Designing an antibody Fv against Pasteurella multocida PM0489

The binder covers a mixed surface of helices, strands and loops on the UPF0275 protein PM0489, where exposed hydrophobic side chains lie among acidic residues and a pair of arginines. All structures and binding outcomes described here are computed, and none is measured.

Target sequence: MILSFEYINSFNRLIPICDSCSNYPIGSYVATYIRLFGKNEFEEKGIYDDIVNISIENEFVGFDGIDAFIEGDKVRIGFYLYGKGDEPEDYDPEESEFEIIDRKELIYILKRWKVFIHKPITDPHYQEIIDTKEAYL

Starting binder: VH: QVQLVQSGAEVKKPGASVKVSCKAFGYTDEYLFMHWVRQAPGQGLEWVGWIIPYNGGTNYAQKFQGRVTMTRDTSISTAYMELSRLRSDDTAVYYCARPGLDSDSGTYRYYWGQGTMVTVSS VL: DIQMTQSPSSVSASVGDRVTIACRASQSIGKRLNWYQQRPGKAPQLLIYAASNLASGVPSRFSGSGSGTDFTLTINSLQPEDFATYYCQQTRRFPYTFGGGTKLEIK

The predicted pose of the binder on its target:
Amino acid sequence: MILSFEYINSFNRLIPICDSCSNYPIGSYVATYIRLFGKNEFEEKGIYDDIVNISIENEFVGFDGIDAFIEGDKVRIGFYLYGKGDEPEDYDPEESEFEIIDRKELIYILKRWKVFIHKPITDPHYQEIIDTKEAYL
Amino acid sequence: QVQLVQSGAEVKKPGASVKVSCKAFGYTDEYLFMHWVRQAPGQGLEWVGWIIPYNGGTNYAQKFQGRVTMTRDTSISTAYMELSRLRSDDTAVYYCARPGLDSDSGTYRYYWGQGTMVTVSS
Amino acid sequence: DIQMTQSPSSVSASVGDRVTIACRASQSIGKRLNWYQQRPGKAPQLLIYAASNLASGVPSRFSGSGSGTDFTLTINSLQPEDFATYYCQQTRRFPYTFGGGTKLEIK
């Protein structure tokens, strides 16, 4: 998927923003999830550490506003997520609102996001366009 | 930053309806949930439900199913919670809340409205 | 619904004390637990999300731990501004239920 990192004005402050470069919903859930990673989320024992720790399996690593569920080398990101075996009797996976990203791709884009949010803002028009498949290069 | 400003206090009779508004100022993420939480006087917090502003998707606690409706108007950055067939045990402060990122500290936080007191009395 | 049980319901403590508040879920919620602080007459504020992650502006004297069904909030070296009511909330499954609260009072 193709994502952009850039800045937007909010109350006369520049804040980092991640968006999908594709039509809704492609990349939209992933971009929303990434937007919630601030500096503390990358600190030791923050939520990022749970994502890179390969011993973390079949576990939620998301937020209340948007969720993420690690299942092997895949991550489901979105809404109405349930763990494997935790689905309610009336669960319909076709009614779920999520997308799937490789765990390796998610780690790659989060590393790029970490660098981006730690940069001093010197150009308010600065932009990065990132293909998550770069994780495999 | 985000600021959430709610509509003013309301006094209602049993059987009436109330509609509480929550207007967002600043950057808002339309894909993130807007939660509604209530607190009866002297009691704990109770989750009412959520709405996704982008598509209007909702989820309500079973206790409120059939009596609550959450809507939004994205053109004015405002969410609404309407509770019908009011009874005295609906007397509470109603809060809107949403997660976001604090632009000052760069960390995850919740933004809360100031609360709306709804009093249901005969 | 997943029931959340907090203990104790109230605790008296002095400035400088270490306080521990417990929260138990009726079924496994993984790490899907938030802690909130509510001062009298104010909206709640998020302290901790995902069991152990500090929210914006929360001092390092606050910490959270636990996974599955048993969780704790710990306040090291209690300060005057910490006298409030504390709530846990599970965010694993709708409805996102709260615990009954723990009132922390000055001794």

Binder residues are marked HC (heavy chain) or LC (light chain), and unmarked residues belong to the target. Numbering runs sequentially along each chain and follows no antibody scheme. Each candidate is built on the running best, initially the starting binder, and compared with it.

1. What happens with HC L101I and HC Y110E in CDR-H3, where the leucine grazes Arg35 and Leu36 and the tyrosine hydrogen-bonds to Asp64? Result: The pair is predicted to be harmless but brings no gain, so it is not kept. The isoleucine rests against Leu36 and Gly38, while the glutamate puts negative charge beside Asp64. Better packing may offset that repulsion.

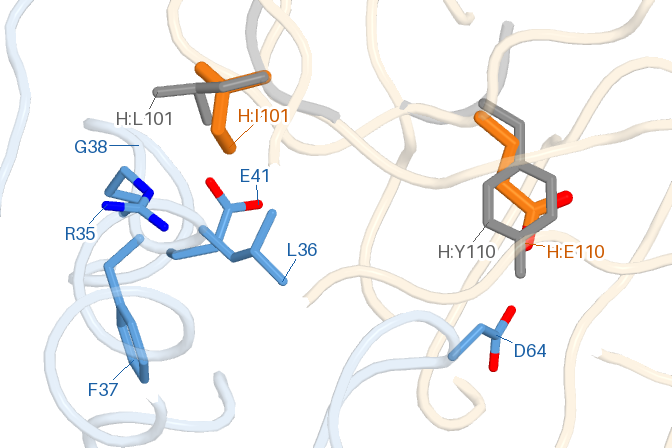
HC L101I and HC Y110E near Leu36, Gly38 and Asp64, with old side chains gray, new ones orange and target residues blue. Here and below, any dashes link polar atoms that lie close in one sampled model; the description keeps to bonds found in a majority of the models.

2. How does HC Y31S fare, replacing a CDR-H1 ring that lies against Tyr24, Ser28 and Thr32? Result: It is predicted to be harmful and is dropped. Serine makes no lasting contact, and the salt bridge from HC Asp29 to Arg35 disappears. The side chain is probably too small to cover this patch.

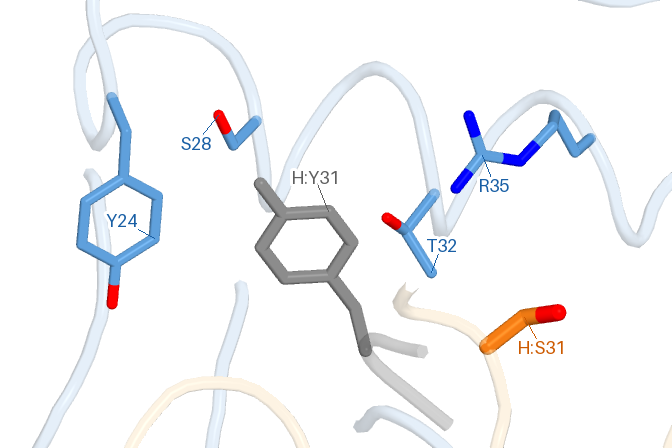
HC Y31S beside Tyr24, Ser28 and Thr32.

3. What about HC L32Y, HC W50M and HC P99N, where leucine contacts Thr32, Leu36, Gly65 and Ile66, tryptophan meets Tyr80, and proline brushes Gly65? Result: This candidate is predicted to be very harmful and is discarded. The tyrosine keeps only Leu36 and the methionine loses Tyr80, although the asparagine hydrogen-bonds to the Asp64 backbone. Lost hydrophobic packing is a likely cause, but no single change can be blamed.

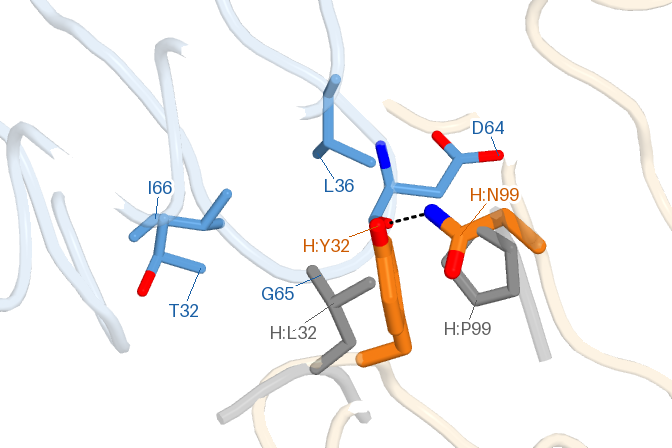
HC L32Y and HC P99N among Leu36, Asp64, Gly65 and Ile66.

4. HC Asp29, HC Asp104 and LC Arg32 form salt bridges with Arg35, Arg13 and Asp67, respectively. What follows from HC D29W, HC D104Y and LC R32L? Result: The running best stands, as the set is predicted to be harmful. The binder shifts, with the tryptophan finding no stable partner, the tyrosine hydrogen-bonding to Arg13 and the leucine touching Phe60. These contacts apparently cannot replace the charge pairs.

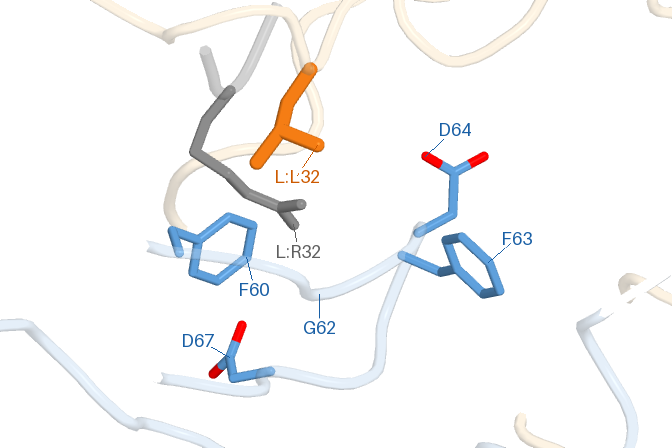
LC R32L near Phe60, Gly62, Phe63 and Asp67.

5. What does LC Y49K do at a framework position that hydrogen-bonds to Glu41 and leans on Phe63? Result: Lysine is predicted to be very harmful and is rejected. The binder can no longer be placed reliably, so the new contacts are unknown. A positive charge might seem to suit Glu41, but the site probably depends on tyrosine's combination of ring and hydroxyl.

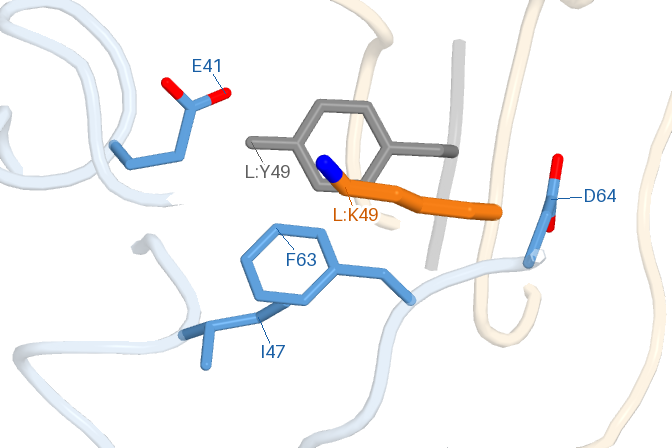
LC Y49K with Glu41, Phe63 and Asp64.

6. Does HC Y54R matter, given that this CDR-H2 tyrosine sits against Tyr24? Result: The change is predicted to be neutral and is not adopted. Arginine also lies against Tyr24, suggesting that its long chain and flat tip can stand in for a ring.

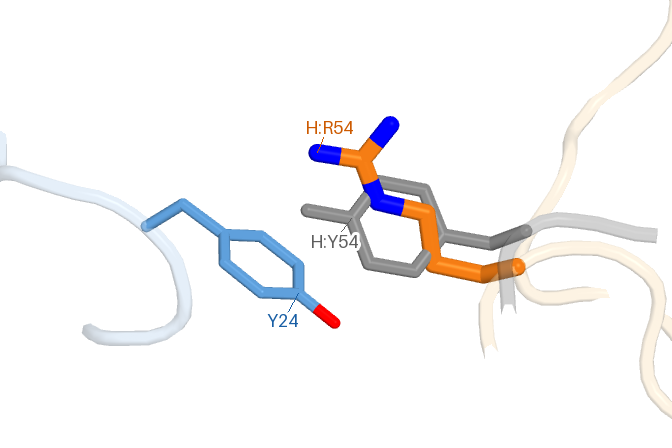
HC Y54R next to Tyr24.

7. In CDR-L1, LC Gly30 skims Glu59, while LC Arg32 touches Phe60, pairs with Asp67 and hydrogen-bonds to the Gly62 and Phe63 backbones. How do LC G30S and LC R32E fare? Result: Together they are predicted to be harmful, and both are dropped. Serine adds little contact, and glutamate faces the like charge of Asp67. Turning attraction into repulsion is the likeliest explanation, though that change is not isolated.

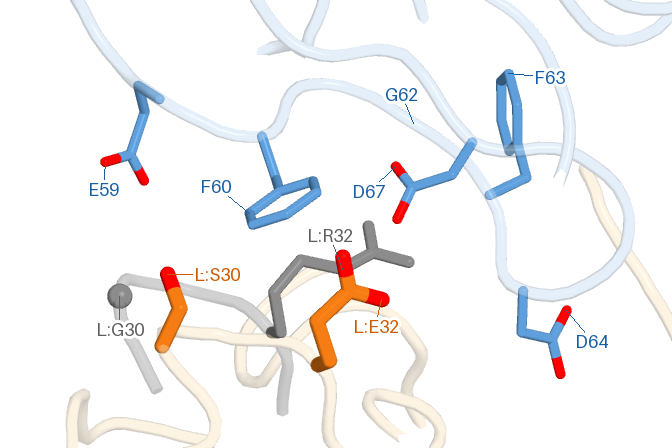
LC G30S and LC R32E near Glu59, Phe60 and Asp67.

8. What comes of HC S103Y and HC G106F in CDR-H3, where serine just reaches Arg13 and Ile15, and glycine grazes Gly38 and Lys39? Result: The pair is predicted to be very helpful and becomes the running best. The tyrosine covers Ile15 and Pro16, the phenylalanine meets Pro16 and Ile117, and their backbones hydrogen-bond to Arg13 and Lys39, respectively. Burying this underused hydrophobic patch probably explains the gain, although each ring's share is unknown.

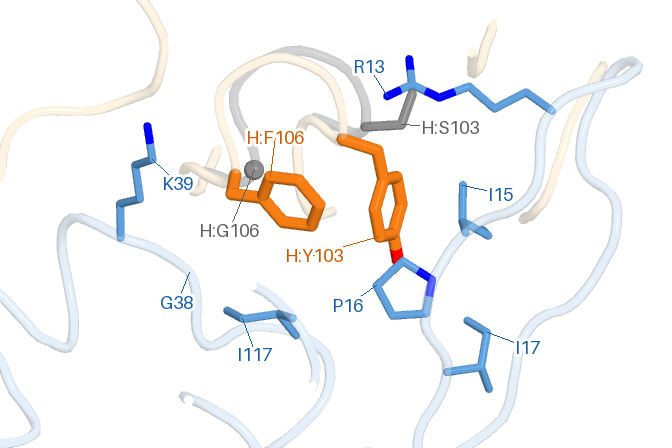
HC S103Y and HC G106F around Ile15, Pro16, Lys39 and Ile117.

9. HC Tyr31 now rests on Tyr24, while HC Ile52 and HC Gly57 in CDR-H2 have no consistent partner. What is the effect of HC Y31H, HC I52D and HC G57R? Result: The trio is predicted to be slightly helpful and is carried forward. Histidine contacts Tyr24 and Thr32, and arginine forms a salt bridge with Glu97 and a hydrogen bond to the Glu95 backbone. These gains may outweigh placing the aspartate near the negative Glu97.

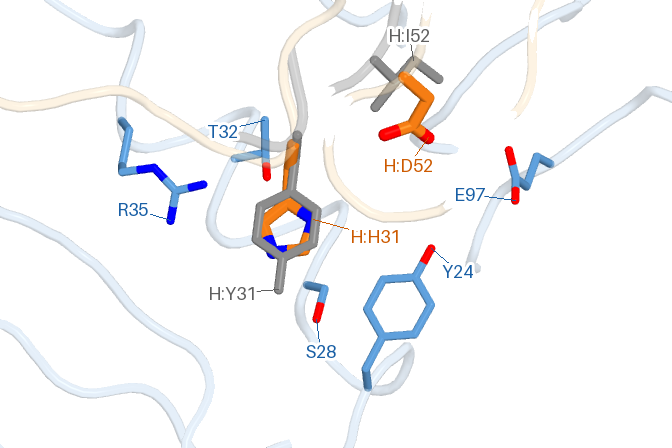
HC Y31H and HC I52D with Tyr24, Thr32 and Glu97.

10. How about HC M34S with LC R32H, where methionine has no firm target contact and arginine holds Asp67 and the Gly62 backbone? Result: Predicted to be harmless but no better, the pair is set aside. Serine stays out of the interface, while histidine lies on Phe60 and hydrogen-bonds to Asp67, perhaps compensating for the lost salt bridge.

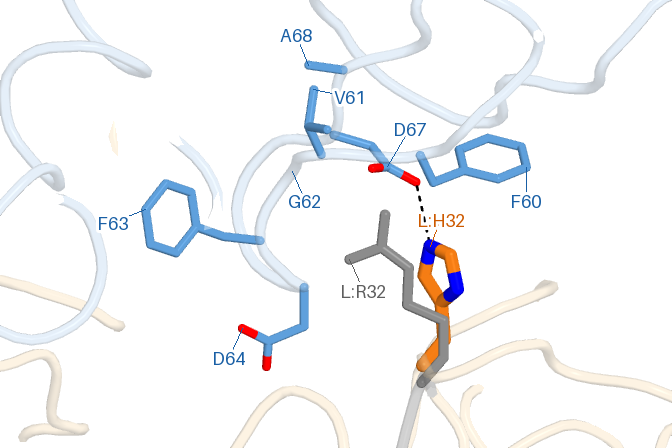
LC R32H beside Phe60, Gly62 and Asp67.

11. What if HC N59W replaces a CDR-H2 asparagine that hydrogen-bonds to Tyr80? Result: The running best is unchanged, since the swap is predicted to be neutral. Tryptophan settles against Tyr80 and Glu95, but HC Trp50 leaves Tyr80 for Phe79. Contacts seem to be traded more than added.

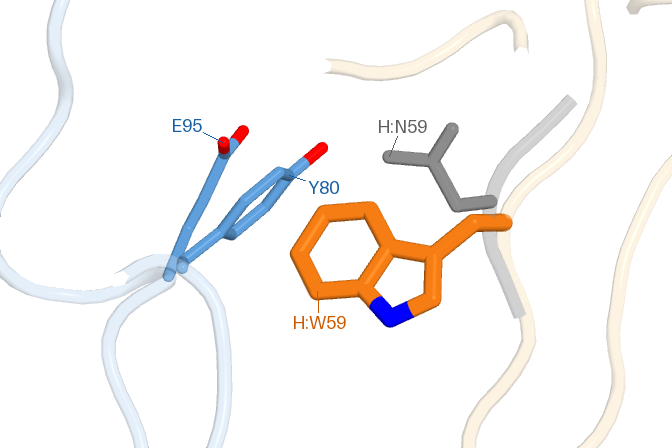
HC N59W near Tyr80 and Glu95.

12. In CDR-H3, HC Pro99 contacts Gly65 and HC Leu101 skirts the stretch from Arg35 to Gly38. What do HC P99R and HC L101W bring? Result: They are predicted to be harmless, without benefit, and are not kept. The binder repositions, with tryptophan on Ile15 and Pro16 and arginine only brushing Glu41, Phe63 and Asp64. HC Tyr27 loses Ser10 and Ile17, which may cancel the new packing.

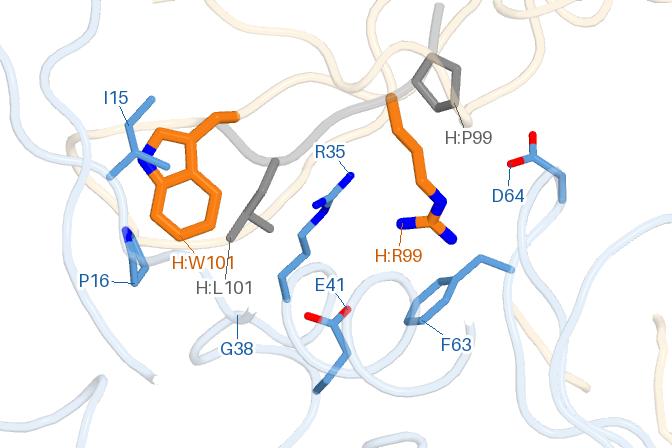
HC P99R and HC L101W with Ile15, Pro16, Glu41 and Asp64.

13. HC Arg109 lacks a stable target contact, LC Arg32 pairs with Asp67, and LC Asn53 grazes Asn40. How do HC R109K, LC R32H and LC N53T perform? Result: The combination is predicted to be neutral and is left behind. Lysine remains unengaged, histidine again meets Phe60 and Asp67, and threonine rests on Asn40. Packing lost at Gly65 and Glu97 may balance these contacts.

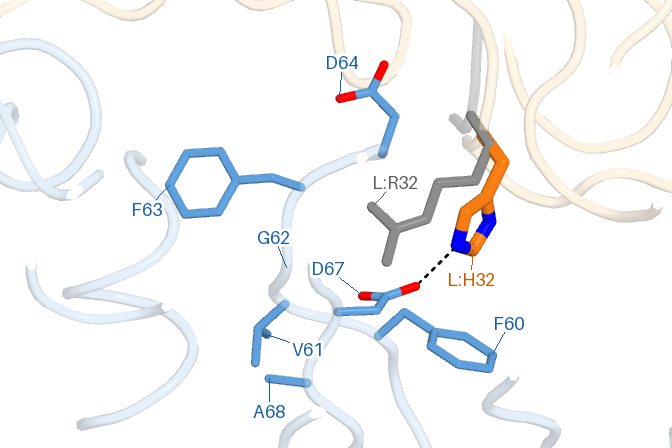
LC R32H among Phe60, Phe63 and Asp67.

14. What does HC L101I do alone, where leucine lightly touches Arg35 through Gly38? Result: It is predicted to be harmless, with no advantage, so leucine stays. Isoleucine contacts Leu36 as in candidate 1, but the added burial is presumably too small to matter.

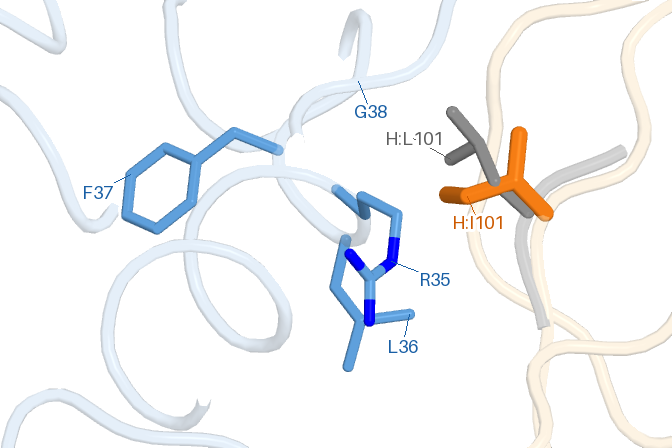
HC L101I alongside Arg35, Leu36, Phe37 and Gly38.

15. HC Tyr27 covers Ile8, Ile15 and Ile17 and hydrogen-bonds to Ser10 and Arg35, HC Tyr103 engages Arg13, Ile15 and Pro16, and LC Asn53 skims Asn40. What follows from HC Y27L, HC Y103W and LC N53L? Result: The set is predicted to be harmful and is discarded. HC Leu27 disengages, the tryptophan retains only Ile15, and LC Leu53 hardly reaches the target. Poorer coverage of the isoleucine patch is the probable cause, and either HC change could contribute.

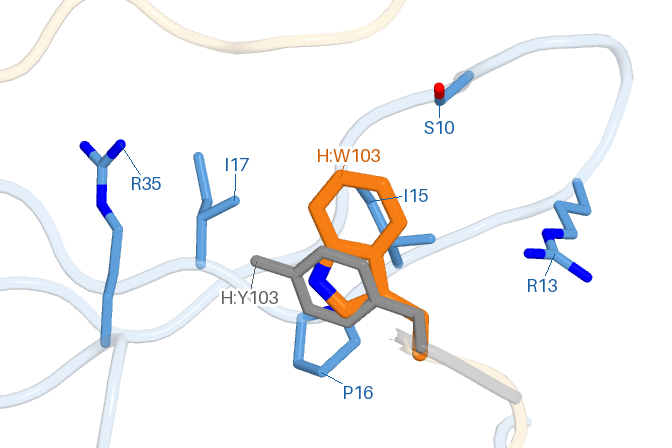
HC Y103W near Arg13, Ile15 and Pro16.

16. How does LC R32H fare by itself, replacing the arginine that holds Asp67 and the Gly62 backbone? Result: Histidine is predicted to be slightly helpful and joins the running best. Its ring lies against Phe60 while hydrogen-bonding to Asp67, which plausibly suits this partly aromatic, partly acidic site. The edge is small and does not show alongside the other changes in candidates 10 and 13.

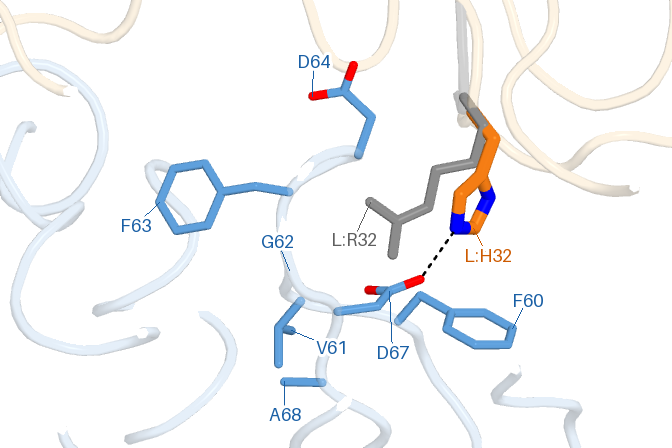
LC R32H with Phe60, Gly62 and Asp67.

The best design overall is candidate 16, which carries HC Y31H, I52D, G57R, S103Y and G106F, plus LC R32H. Together these changes are predicted to be very helpful relative to the start, and the interface is modelled with confidence.

Final binder: VH: QVQLVQSGAEVKKPGASVKVSCKAFGYTDEHLFMHWVRQAPGQGLEWVGWIDPYNGRTNYAQKFQGRVTMTRDTSISTAYMELSRLRSDDTAVYYCARPGLDYDSFTYRYYWGQGTMVTVSS VL: DIQMTQSPSSVSASVGDRVTIACRASQSIGKHLNWYQQRPGKAPQLLIYAASNLASGVPSRFSGSGSGTDFTLTINSLQPEDFATYYCQQTRRFPYTFGGGTKLEIK

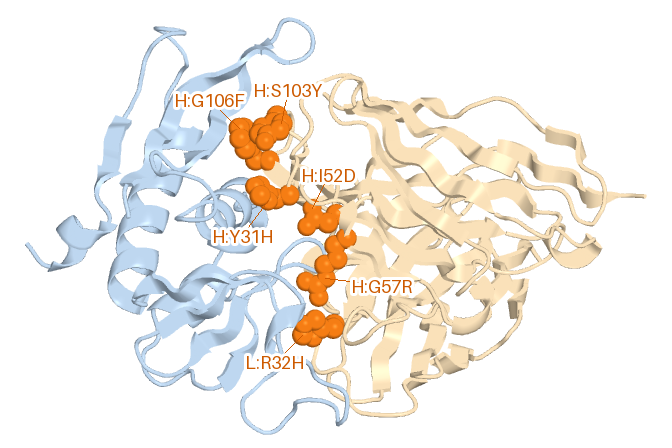
The whole final complex, with the target pale blue, the binder pale orange and side chains that differ from the start as orange spheres.

The predictions favor, above all, aromatic side chains over the hydrophobic patch of Ile8, Ile15, Pro16, Ile17 and Ile117, supplied by HC Tyr27, HC Tyr103 and HC Phe106. They also favor a ring at HC position 31 against Tyr24, leucine at HC position 32 between Leu36 and Ile66, HC Trp50 on Tyr80, and LC Tyr49 against Glu41 and Phe63. Complementary charges surround this packing: HC Asp29 and HC Asp104 face Arg35 and Arg13, and HC Arg57 faces Glu95 and Glu97. LC position 32 suits a hydrogen-bond donor for Asp67, with histidine slightly ahead of arginine.

HC positions 54, 59 and 101 tolerate the replacements tried without predicted gain. The predictions argue against serine at HC position 31 and lysine at LC position 49. With less certainty, because the changes come in groups, they also argue against enlarging HC Leu32, removing the rings of HC Tyr27 or HC Trp50, trading salt bridges for hydrophobic bulk, and placing an acid beside Asp67.